# Substitutions in a minibinder against the LPS-assembly lipoprotein of Paracoccaceae

Target, the LPS-assembly lipoprotein (possibly a single domain of it): MSSCDRRRFLALCGALAVLPGCFRPMLAEGSGASELRGRIALPQTNDRLSYFLHDTLESRLGTPNNPDYRLEVATALTESGLLVEQDNTITRIRVQAVADFRLYYKDAAEPVLRDRIVTESGYDATASLYASRTTEQDIERRLAKDLGERIARRIQAQASQIEAAAQS

Starting binder: RRRRRRRRRRRLRRLLLRAAIRDFLREVRQDVRDFIRFVRRQFRRLGRNRNQSPREVLQRIRRQFRLFLRFIRDDFRRFRRVIR

A model of the two together, with the target as the first chain:
């Protein structure tokens, strides 16, 4: 890496960071989430659902910086047909997403928080034939966002209990 | 009467193919945008967090590029299922 490339790279990133910095005081709410922000290592991504989930978790819980917690999430998607037309054609698909998550302090064998989140959405199966359908990708993005927000809220709501358990 | 039904079936097939192609291209476009957003985020984090080396950033980008290729492959598989 040449010094010229590093200098230009840092200048570009610095310019982008200035605008968000103006709103930093608005994010400094005195909650347990603030105390855990940046301290949680986020789960790996290996598909679209986990990728969007990671993006949402990072937005809510902060980019990890020397984390002393790690979050593990196991996700599953289930599809089912909701409507059957006279010719037995399924016209609407319901997609359910389940996330089982565990929050660990360092290398502890037992999680300090464990919970299960269920969410669902739907899309029009016939739209794949006609051009106006919500894609499977759009559904995954919506479900991942909802899962991530709910996981973050649960962690935020129990931040003091989580810290107390970590001290035990 | 038989010719009329054959023409309607051909027209319907062409409309379905065009819709499938458009949906496939939209999904690919979205995957590209997600990858570009990821790359931009990595550079933003590098400027904000001085503990990260450019080498680590490039490694994360390479891993995400492999995942991006998997997303494209999934888009293509879905396209093939629709036009089957």
């Amino acid at each position: 890496m040449s010094s010229c490339d590093r200098r230009r790279f840092l200048a570009l990133c610095g310019a982008l960071a200035v605008l968000p910095g103006c709103f930093r005081p608005m994010l400094a709410e005195g909650s347990g989430a603030s105390e855990l922000r940046g301290r949680i290592a986020l789960p790996q991504t290996n598909d679209r659902l986990s990728y969007f989930l990671h993006d949402t978790l990072e937005s809510r819980l902060g980019t990890p910086n020397n984390p002393d917690y790690r979050l593990e999430v196991a996700t599953a998607l289930t599809e089912s047909g909701l409507l059957v037309e006279q010719d037995n054609t399924i016209t609407r698909i319901r997609v359910q997403a389940v996330a089982d998550f565990r929050l660990y302090y360092k290398d502890a064998a037992e999680p300090v928080l464990r919970d299960r989140i269920v969410t669902e959405s739907g899309y029009d199966a016939t739209a794949s034939l006609y051009a106006s359908r919500t894609t499977e990708q759009d559904i995954e993005r919506r479900l991942a966002k909802d899962l991530g927000e709910r996981i973050a809220r649960r962690i935020q709501a129990q931040a003091s209990q989580i810290e107390a358990a970590a001290q035990s | 009467r038989r010719r009329r039904r054959r023409r309607r079936r051909r027209r319907l097939r062409r409309l379905l193919l065009r819709a499938a192609i458009r949906d496939f291209l939209r999904e690919v476009r979205q995957d590209v945008r997600d990858f570009i957003r990821f790359v931009r985020r990595q550079f933003r984090r590098l400027g904000r967090n001085r503990n990260q080396s450019p080498r680590e950033v490039l490694q994360r980008i390479r891993r995400q590029f492999r995942l991006f290729l998997r997303f494209i492959r999934d888009d293509f598989r879905r396209f093939r299922r629709v036009i089957r």

All structures and binding effects described here are computed predictions, and none has been measured.

## 1. Mutant A19F/F43M/Q64F

In the binder's first helix, A19 only grazes target L129, and F43 has no lasting contact with the target. Q64, in the second helix, rests against target Y51. The mutant ranks worse than the starting binder, which remains the parent sequence. It cannot be placed reliably on the target. Either new phenylalanine could be too bulky for its site, but the three effects cannot be separated.

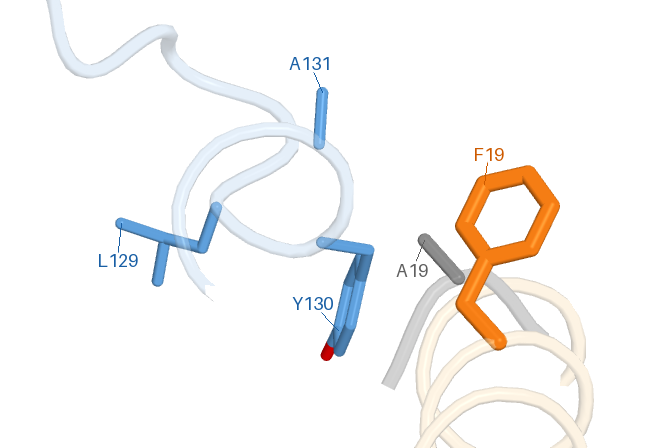
Binder A19F near target L129, Y130 and A131, with the old side chain in gray, the new one in orange and target residues in blue. Throughout, dashed lines are the polar contacts of just the one model drawn; the description keeps to bonds found in a majority of the models.

## 2. Mutant D75E

Binder D75, in the second helix, forms a salt bridge with target R48. Lengthening it to glutamate is predicted to weaken binding greatly, and the substitution is dropped. No dependable binding arrangement emerges. Because the charge is unchanged, the result suggests that geometry matters here: one extra methylene may carry the carboxylate past its best position.

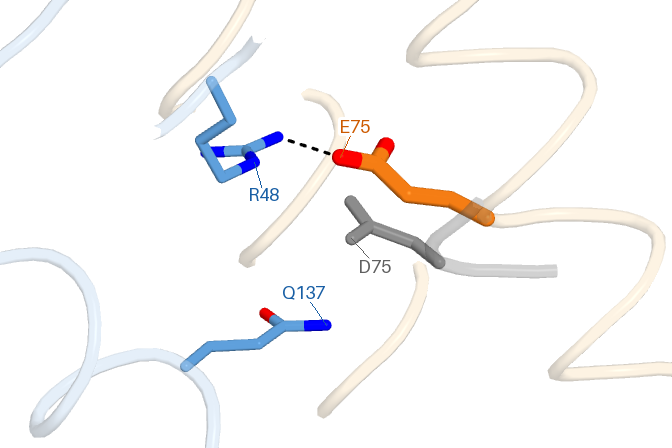
Binder D75E with target R48 and Q137.

## 3. Mutant R44S/R45D/F71L

Binder R44 makes no persistent target contact, while R45 pairs with target E58 and leans on T63. Binder F71 lies against target D47 and R48, with a backbone hydrogen bond to the latter. This mutant ranks far worse than the parent sequence, and its position on the target is uncertain. Aspartate could repel target E58, and leucine offers less flat surface than phenylalanine, so either may contribute.

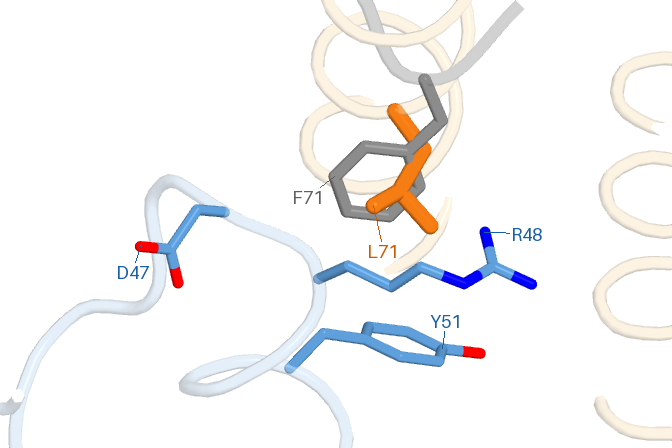
Binder F71L with target D47, R48 and Y51.

## 4. Mutant E27R/D31A/L46V

Along the first helix, binder E27 touches target T135, and binder D31 forms a salt bridge with target R48 and a hydrogen bond with Q137. Binder L46 has no regular partner on the target. A large weakening of binding is predicted, with no credible complex to inspect. Removing two acids from an already arginine-rich binder plausibly leaves it ill matched to the target's nearby arginines.

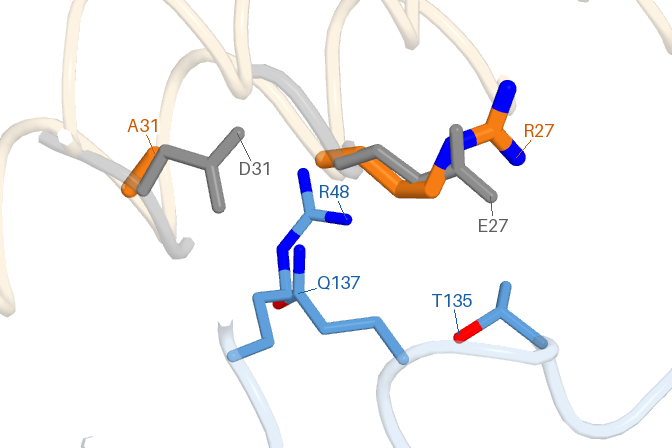
Binder D31A and E27R, laid onto the parent pose, with target R48, T135 and Q137.

## 5. Mutant E27L/R45Y/L46Q

These substitutions replace binder E27, which meets target T135, binder R45, which contacts target E58 and T63, and binder L46, which has no stable target contact. The mutant ranks worse, so the parent sequence stays. Its binding mode is unresolved. Tyrosine cannot reproduce the salt bridge to target E58, although the loss of the binder's glutamate could matter as much.

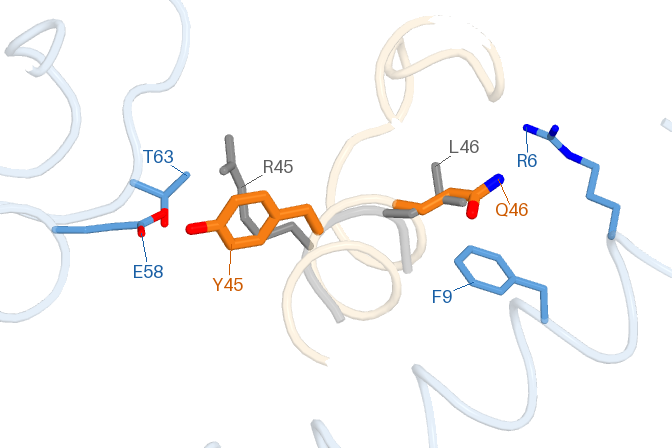
Binder R45Y and L46Q, laid onto the parent pose, with target R6, F9, E58 and T63.

## 6. Mutant E27S/G47V/R78Q

Binder E27 sits against target T135, binder G47 makes no sustained contact, and binder R78, in the second helix, pairs with target E136. Predicted binding is essentially unchanged, and the parent sequence is retained.

The binder shifts so that its S27 and Q78 both touch target R133, while V47 remains uninvolved. Binder D23 gains a hydrogen bond to the backbone of target T134, binder L67 reaches target T45, and binder D75 pairs with target R133. Gains and losses may be offsetting one another.

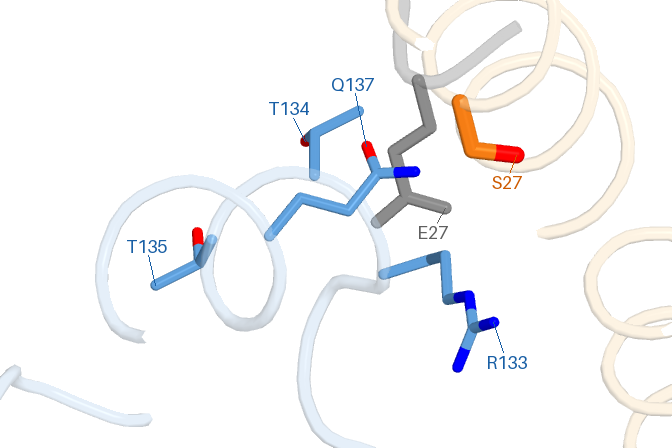
Binder E27S with target R133, T134, T135 and Q137.

## 7. Mutant E27H/D34Y/F38I

Binder E27 contacts target T135. Binder D34 lies against target F52, pairs with R141 and has a backbone hydrogen bond to Y51, which binder F38 brushes lightly. Together the substitutions are predicted to weaken binding sharply, and none is kept. The complex is too uncertain to yield contacts. A tyrosine may crowd the target's two aromatic rings, but its effect is not isolated.

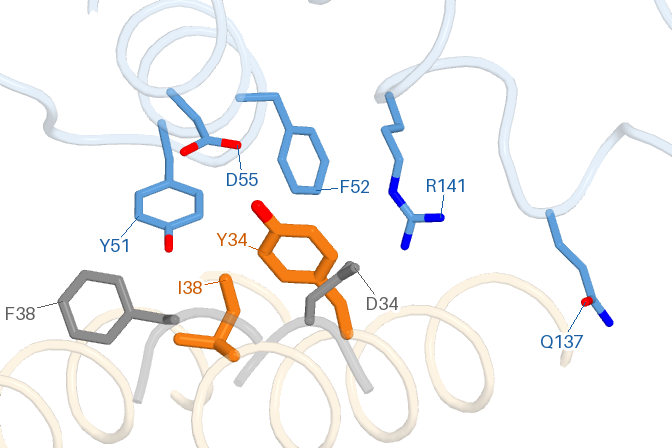
Binder D34Y and F38I with target Y51, F52, D55, Q137 and R141.

## 8. Mutant R26Q/E27I/F71L

Binder R26 hydrogen-bonds to the backbone of target R133 and forms a salt bridge with D138. Binder E27 touches target T135, and binder F71 covers target D47 and R48. Against the parent sequence, the mutant ranks far worse and finds no well-defined placement. Glutamine gives up the charge pairing with target D138, and the other substitutions may add to the cost. F71L recurs from mutant 3, again without being tested alone.

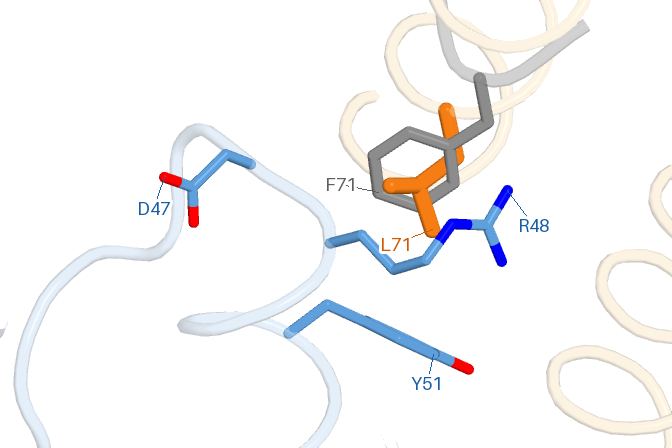
Binder F71L beside target D47, R48 and Y51.

## 9. Mutant R78Q

This substitution, part of mutant 6, now alters only binder R78, the salt-bridge partner of target E136. It is predicted to strengthen binding greatly, and the mutant becomes the parent sequence.

Binder Q78 nestles against target R133 and E136 and hydrogen-bonds to the E136 backbone. Binder R22 gains a hydrogen bond to the backbone of target S128, binder E27 a backbone hydrogen bond with target Q137, and binder V82 a contact with target A127. Binder Q30 loses its hydrogen bond to target D138. A compact, neutral amide probably fits beside target R133 better than another positive charge does. The comparison also implies that E27S, G47V or both cancel this benefit in mutant 6.

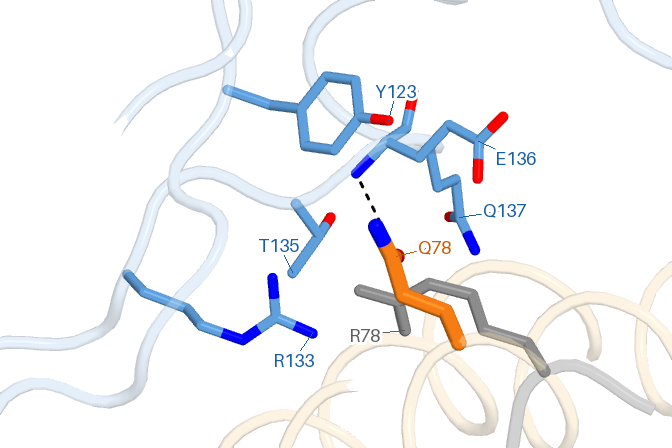
Binder R78Q with target Y123, R133, T135, E136 and Q137.

## 10. Mutant E27A

In the new parent sequence, binder E27 hydrogen-bonds to target T135, rests on T135 and Q137, and bonds to Q137 through the backbone. The alanine mutant ranks far worse and is set aside.

Binder A27 keeps the backbone bond and touches target R133, but the binder moves. Its D23 gains contacts with target S132, R133 and T134, while its L16 leaves target L129 and its R22 loses the backbones of target S128 and A131. The glutamate therefore appears to hold the first helix in register along this target loop.

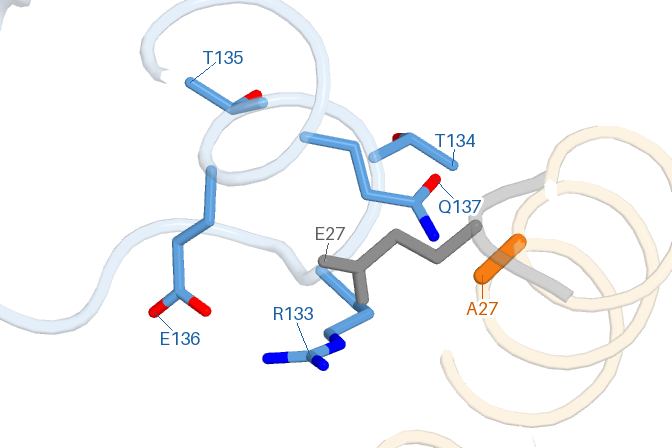
Binder E27A with target R133, T134, T135, E136 and Q137.

## 11. Mutant D23N/D31W/Q64L

Binder D23 hydrogen-bonds to target S132 and pairs with R133. Binder D31 engages target R48 and Q137, and binder Q64 lies on target Y51. The prediction is for much weaker binding than the parent sequence, without a trustworthy bound structure. Likely contributors are the loss of acids facing target arginines and the bulk of tryptophan at a polar site.

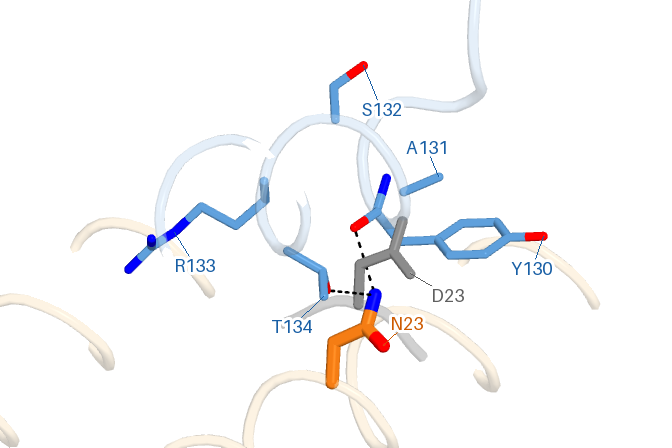
Binder D23N with target Y130, A131, S132, R133 and T134.

## 12. Mutant R37F/D75S/V82R

Binder R37 forms a salt bridge with target D55, and binder D75 pairs with target R48 while hydrogen-bonding to Q137. Near the end of the second helix, binder V82 touches target T126 and A127. This combination ranks far worse and is not carried forward. No settled binding mode is found, perhaps because charge pairs are removed while a small nonpolar contact gives way to a long, charged side chain.

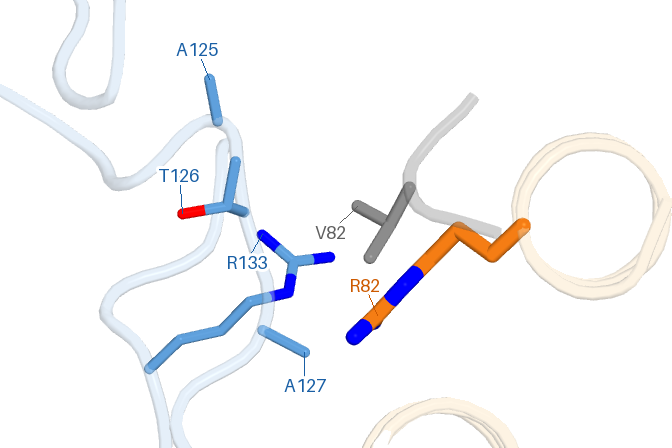
Binder V82R, laid onto the parent pose, with target A125, T126, A127 and R133.

## 13. Mutant D34T/R41K/R77E

Binder D34 pairs with target R141 and binder R41 with target D55, whereas binder R77 has no consistent target contact. The mutant is predicted to strengthen binding by a large margin and takes over as the parent sequence.

Binder T34 lies against target Y51 and F52, binder K41 reaches both target D55 and E58, and binder E77 stays off the target. Target R141 now pairs with binder E27. Like charges also approach, binder R26 near target R141 and binder E27 near target D138, and target Q137 loses some contacts with binder E27, Q30 and D31. Threonine may suit the aromatic patch, lysine the acidic pair, and glutamate may temper the binder's positive charge, but no single substitution can be credited.

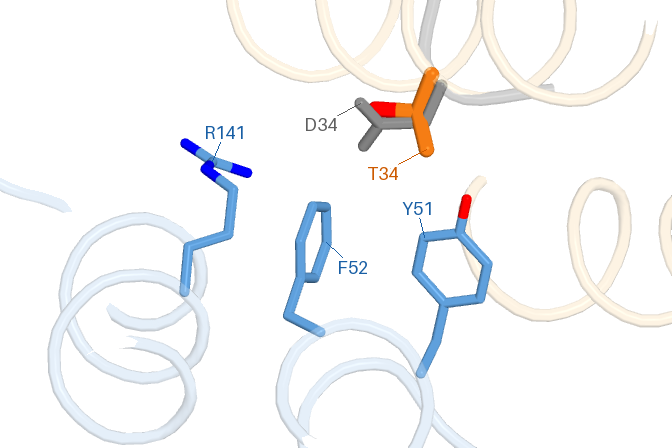
Binder D34T with target Y51, F52 and R141.

## 14. Mutant D23N/K41R/V82A

Binder D23 pairs with target R133, binder K41 with target D55 and E58, and binder V82 touches target A127. The mutant ranks worse, leaving the parent sequence in place.

In the shifted complex, binder R41 keeps both acidic partners and adds a hydrogen bond to the backbone of target D55, but binder N23 only skims target T134 and binder A82 loses contact. Binder Q30, D31 and T34 gain contacts with target R141, Y51 and D55, respectively. Binder R22 and R26, however, release the backbones of target S128, A131 and R133. The weaker hold on this loop seems to outweigh the gains.

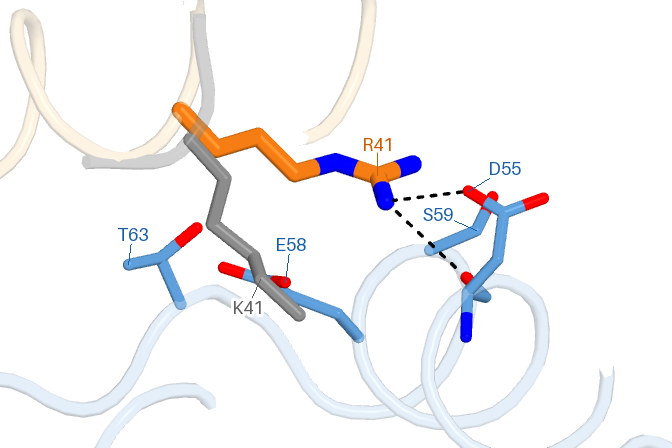
Binder K41R, with the parent binder laid onto the new pose, beside target D55, E58, S59 and T63.

## 15. Mutant D75K

Binder D75 still forms a salt bridge with target R48 and a hydrogen bond with Q137. Reversing its charge is predicted to weaken binding severely, and the mutant is discarded. It has no reliable bound orientation. Lysine would probably repel target R48, and together with D75E the result points to a need for both negative charge and short reach.

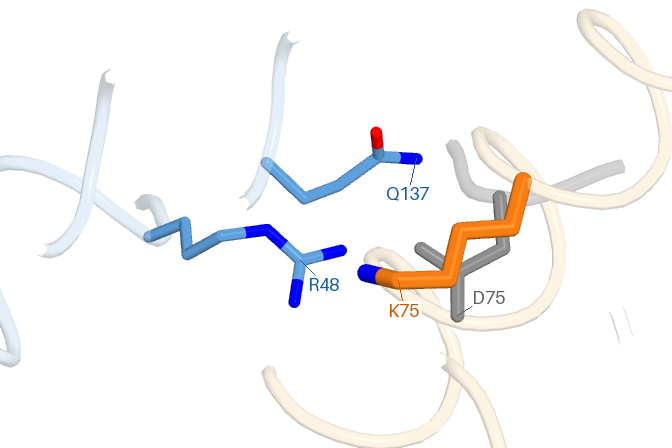
Binder D75K, laid onto the parent pose, with target R48 and Q137.

## 16. Mutant R26H/E27Q/T34I

Binder R26 bonds to target S132, D138 and the R133 backbone. Binder E27 engages target T135, Q137 and R141, and binder T34 rests on target Y51 and F52. The mutant ranks far worse than the parent sequence, with no convincing placement. Although the substitutions would ease the like-charge approaches noted earlier, they also remove the salt bridges to target D138 and R141, which may be worth more. A cost from isoleucine cannot be excluded.

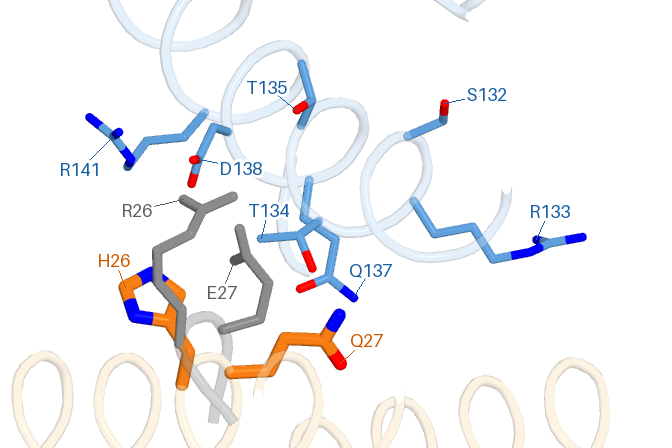
Binder E27Q and R26H with target S132, R133, T134, T135, Q137, D138 and R141.

## 17. Mutant E27A

Alanine again replaces binder E27, which in this parent sequence pairs with target R141, contacts T135 and Q137, and lies close to D138. Predicted binding weakens greatly, and the glutamate is retained.

As in mutant 10, the binder shifts and its A27 touches target R133, with a backbone hydrogen bond to target Q137. Binder D23 and Q78 gain contacts with target R133, but binder L16 and R22 let go of target S128, L129 and A131. The same pattern in two backgrounds supports an anchoring role for the glutamate.

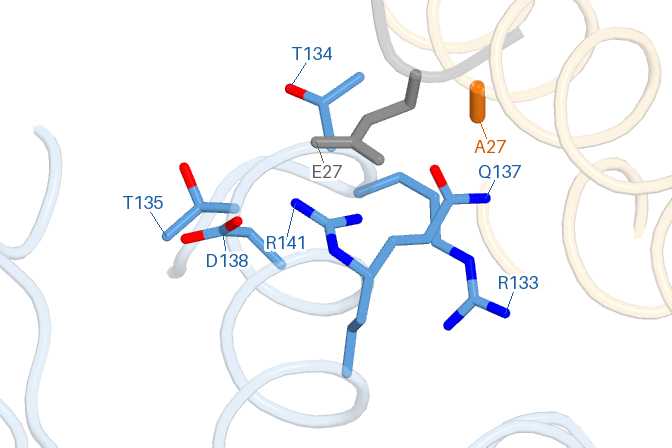
Binder E27A with target R133, T134, T135, Q137, D138 and R141.

## 18. Mutant Q78Y

Binder Q78 rests against target Q137 in the current parent sequence. With tyrosine in its place, the mutant ranks far worse and is not adopted.

Binder Y78 settles on target Y130 and R133 as the binder moves. Binder D23 also reaches target Y130, and binder E27 and D75 pair with target R133, while binder L16 and R22 again lose target S128, L129 and A131. Neutrality alone thus seems insufficient at this position, and the large ring may push the binder out of register.

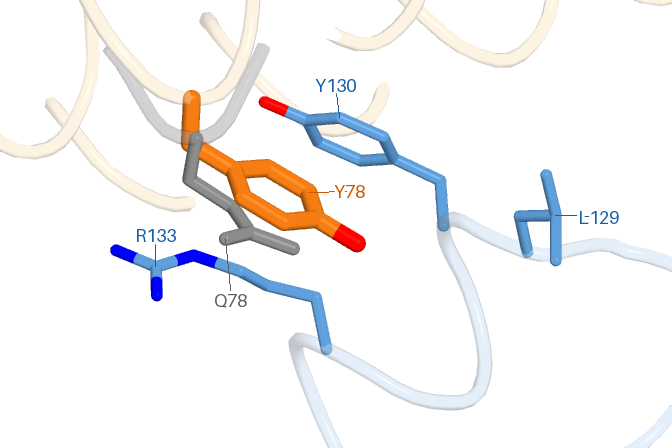
Binder Q78Y, with the parent binder laid onto the new pose, beside target L129, Y130 and R133.

## The final design and what the target favors

The best design is mutant 13, which carries D34T/R41K/R77E/R78Q relative to the start. It ranks far better than the starting binder, and its interface is predicted with confidence.

Final binder: RRRRRRRRRRRLRRLLLRAAIRDFLREVRQDVRTFIRFVRKQFRRLGRNRNQSPREVLQRIRRQFRLFLRFIRDDFEQFRRVIR

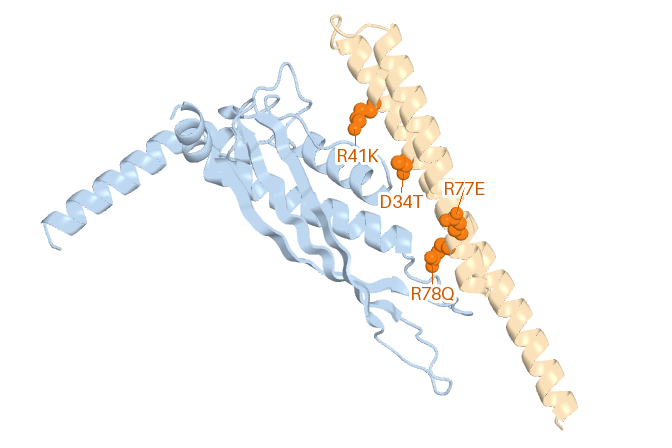
The final complex, with the target in pale blue, the binder in pale orange and side chains that differ from the start as orange spheres.

Single substitutions give the clearest guidance. The predictions favor glutamate at binder position 27, facing target T135, Q137 and R141, and the short acid aspartate at 75, facing target R48. At binder position 78 they favor glutamine over arginine or tyrosine.

The remaining preferences rest on modelled contacts and combined substitutions. Along the target loop from A127 to R133, the favored binder offers nonpolar L12, L16 and V82, hydrogen bonds from R22 and R26, and the acid D23. Binder D31 adds a further acid at target R48. Around target Y51, the binder supplies a small T34 alongside F38, Q64, L67 and F71, while its basic K41 and R45 meet the acidic patch of target D55 and E58.

The predictions argue against removing the acids that face target arginines, lengthening or reversing the charge of binder D75, and adding large rings at compact polar sites. Above all, new contacts appear to be poor compensation when the first helix loses its hold on target S128, L129 and A131.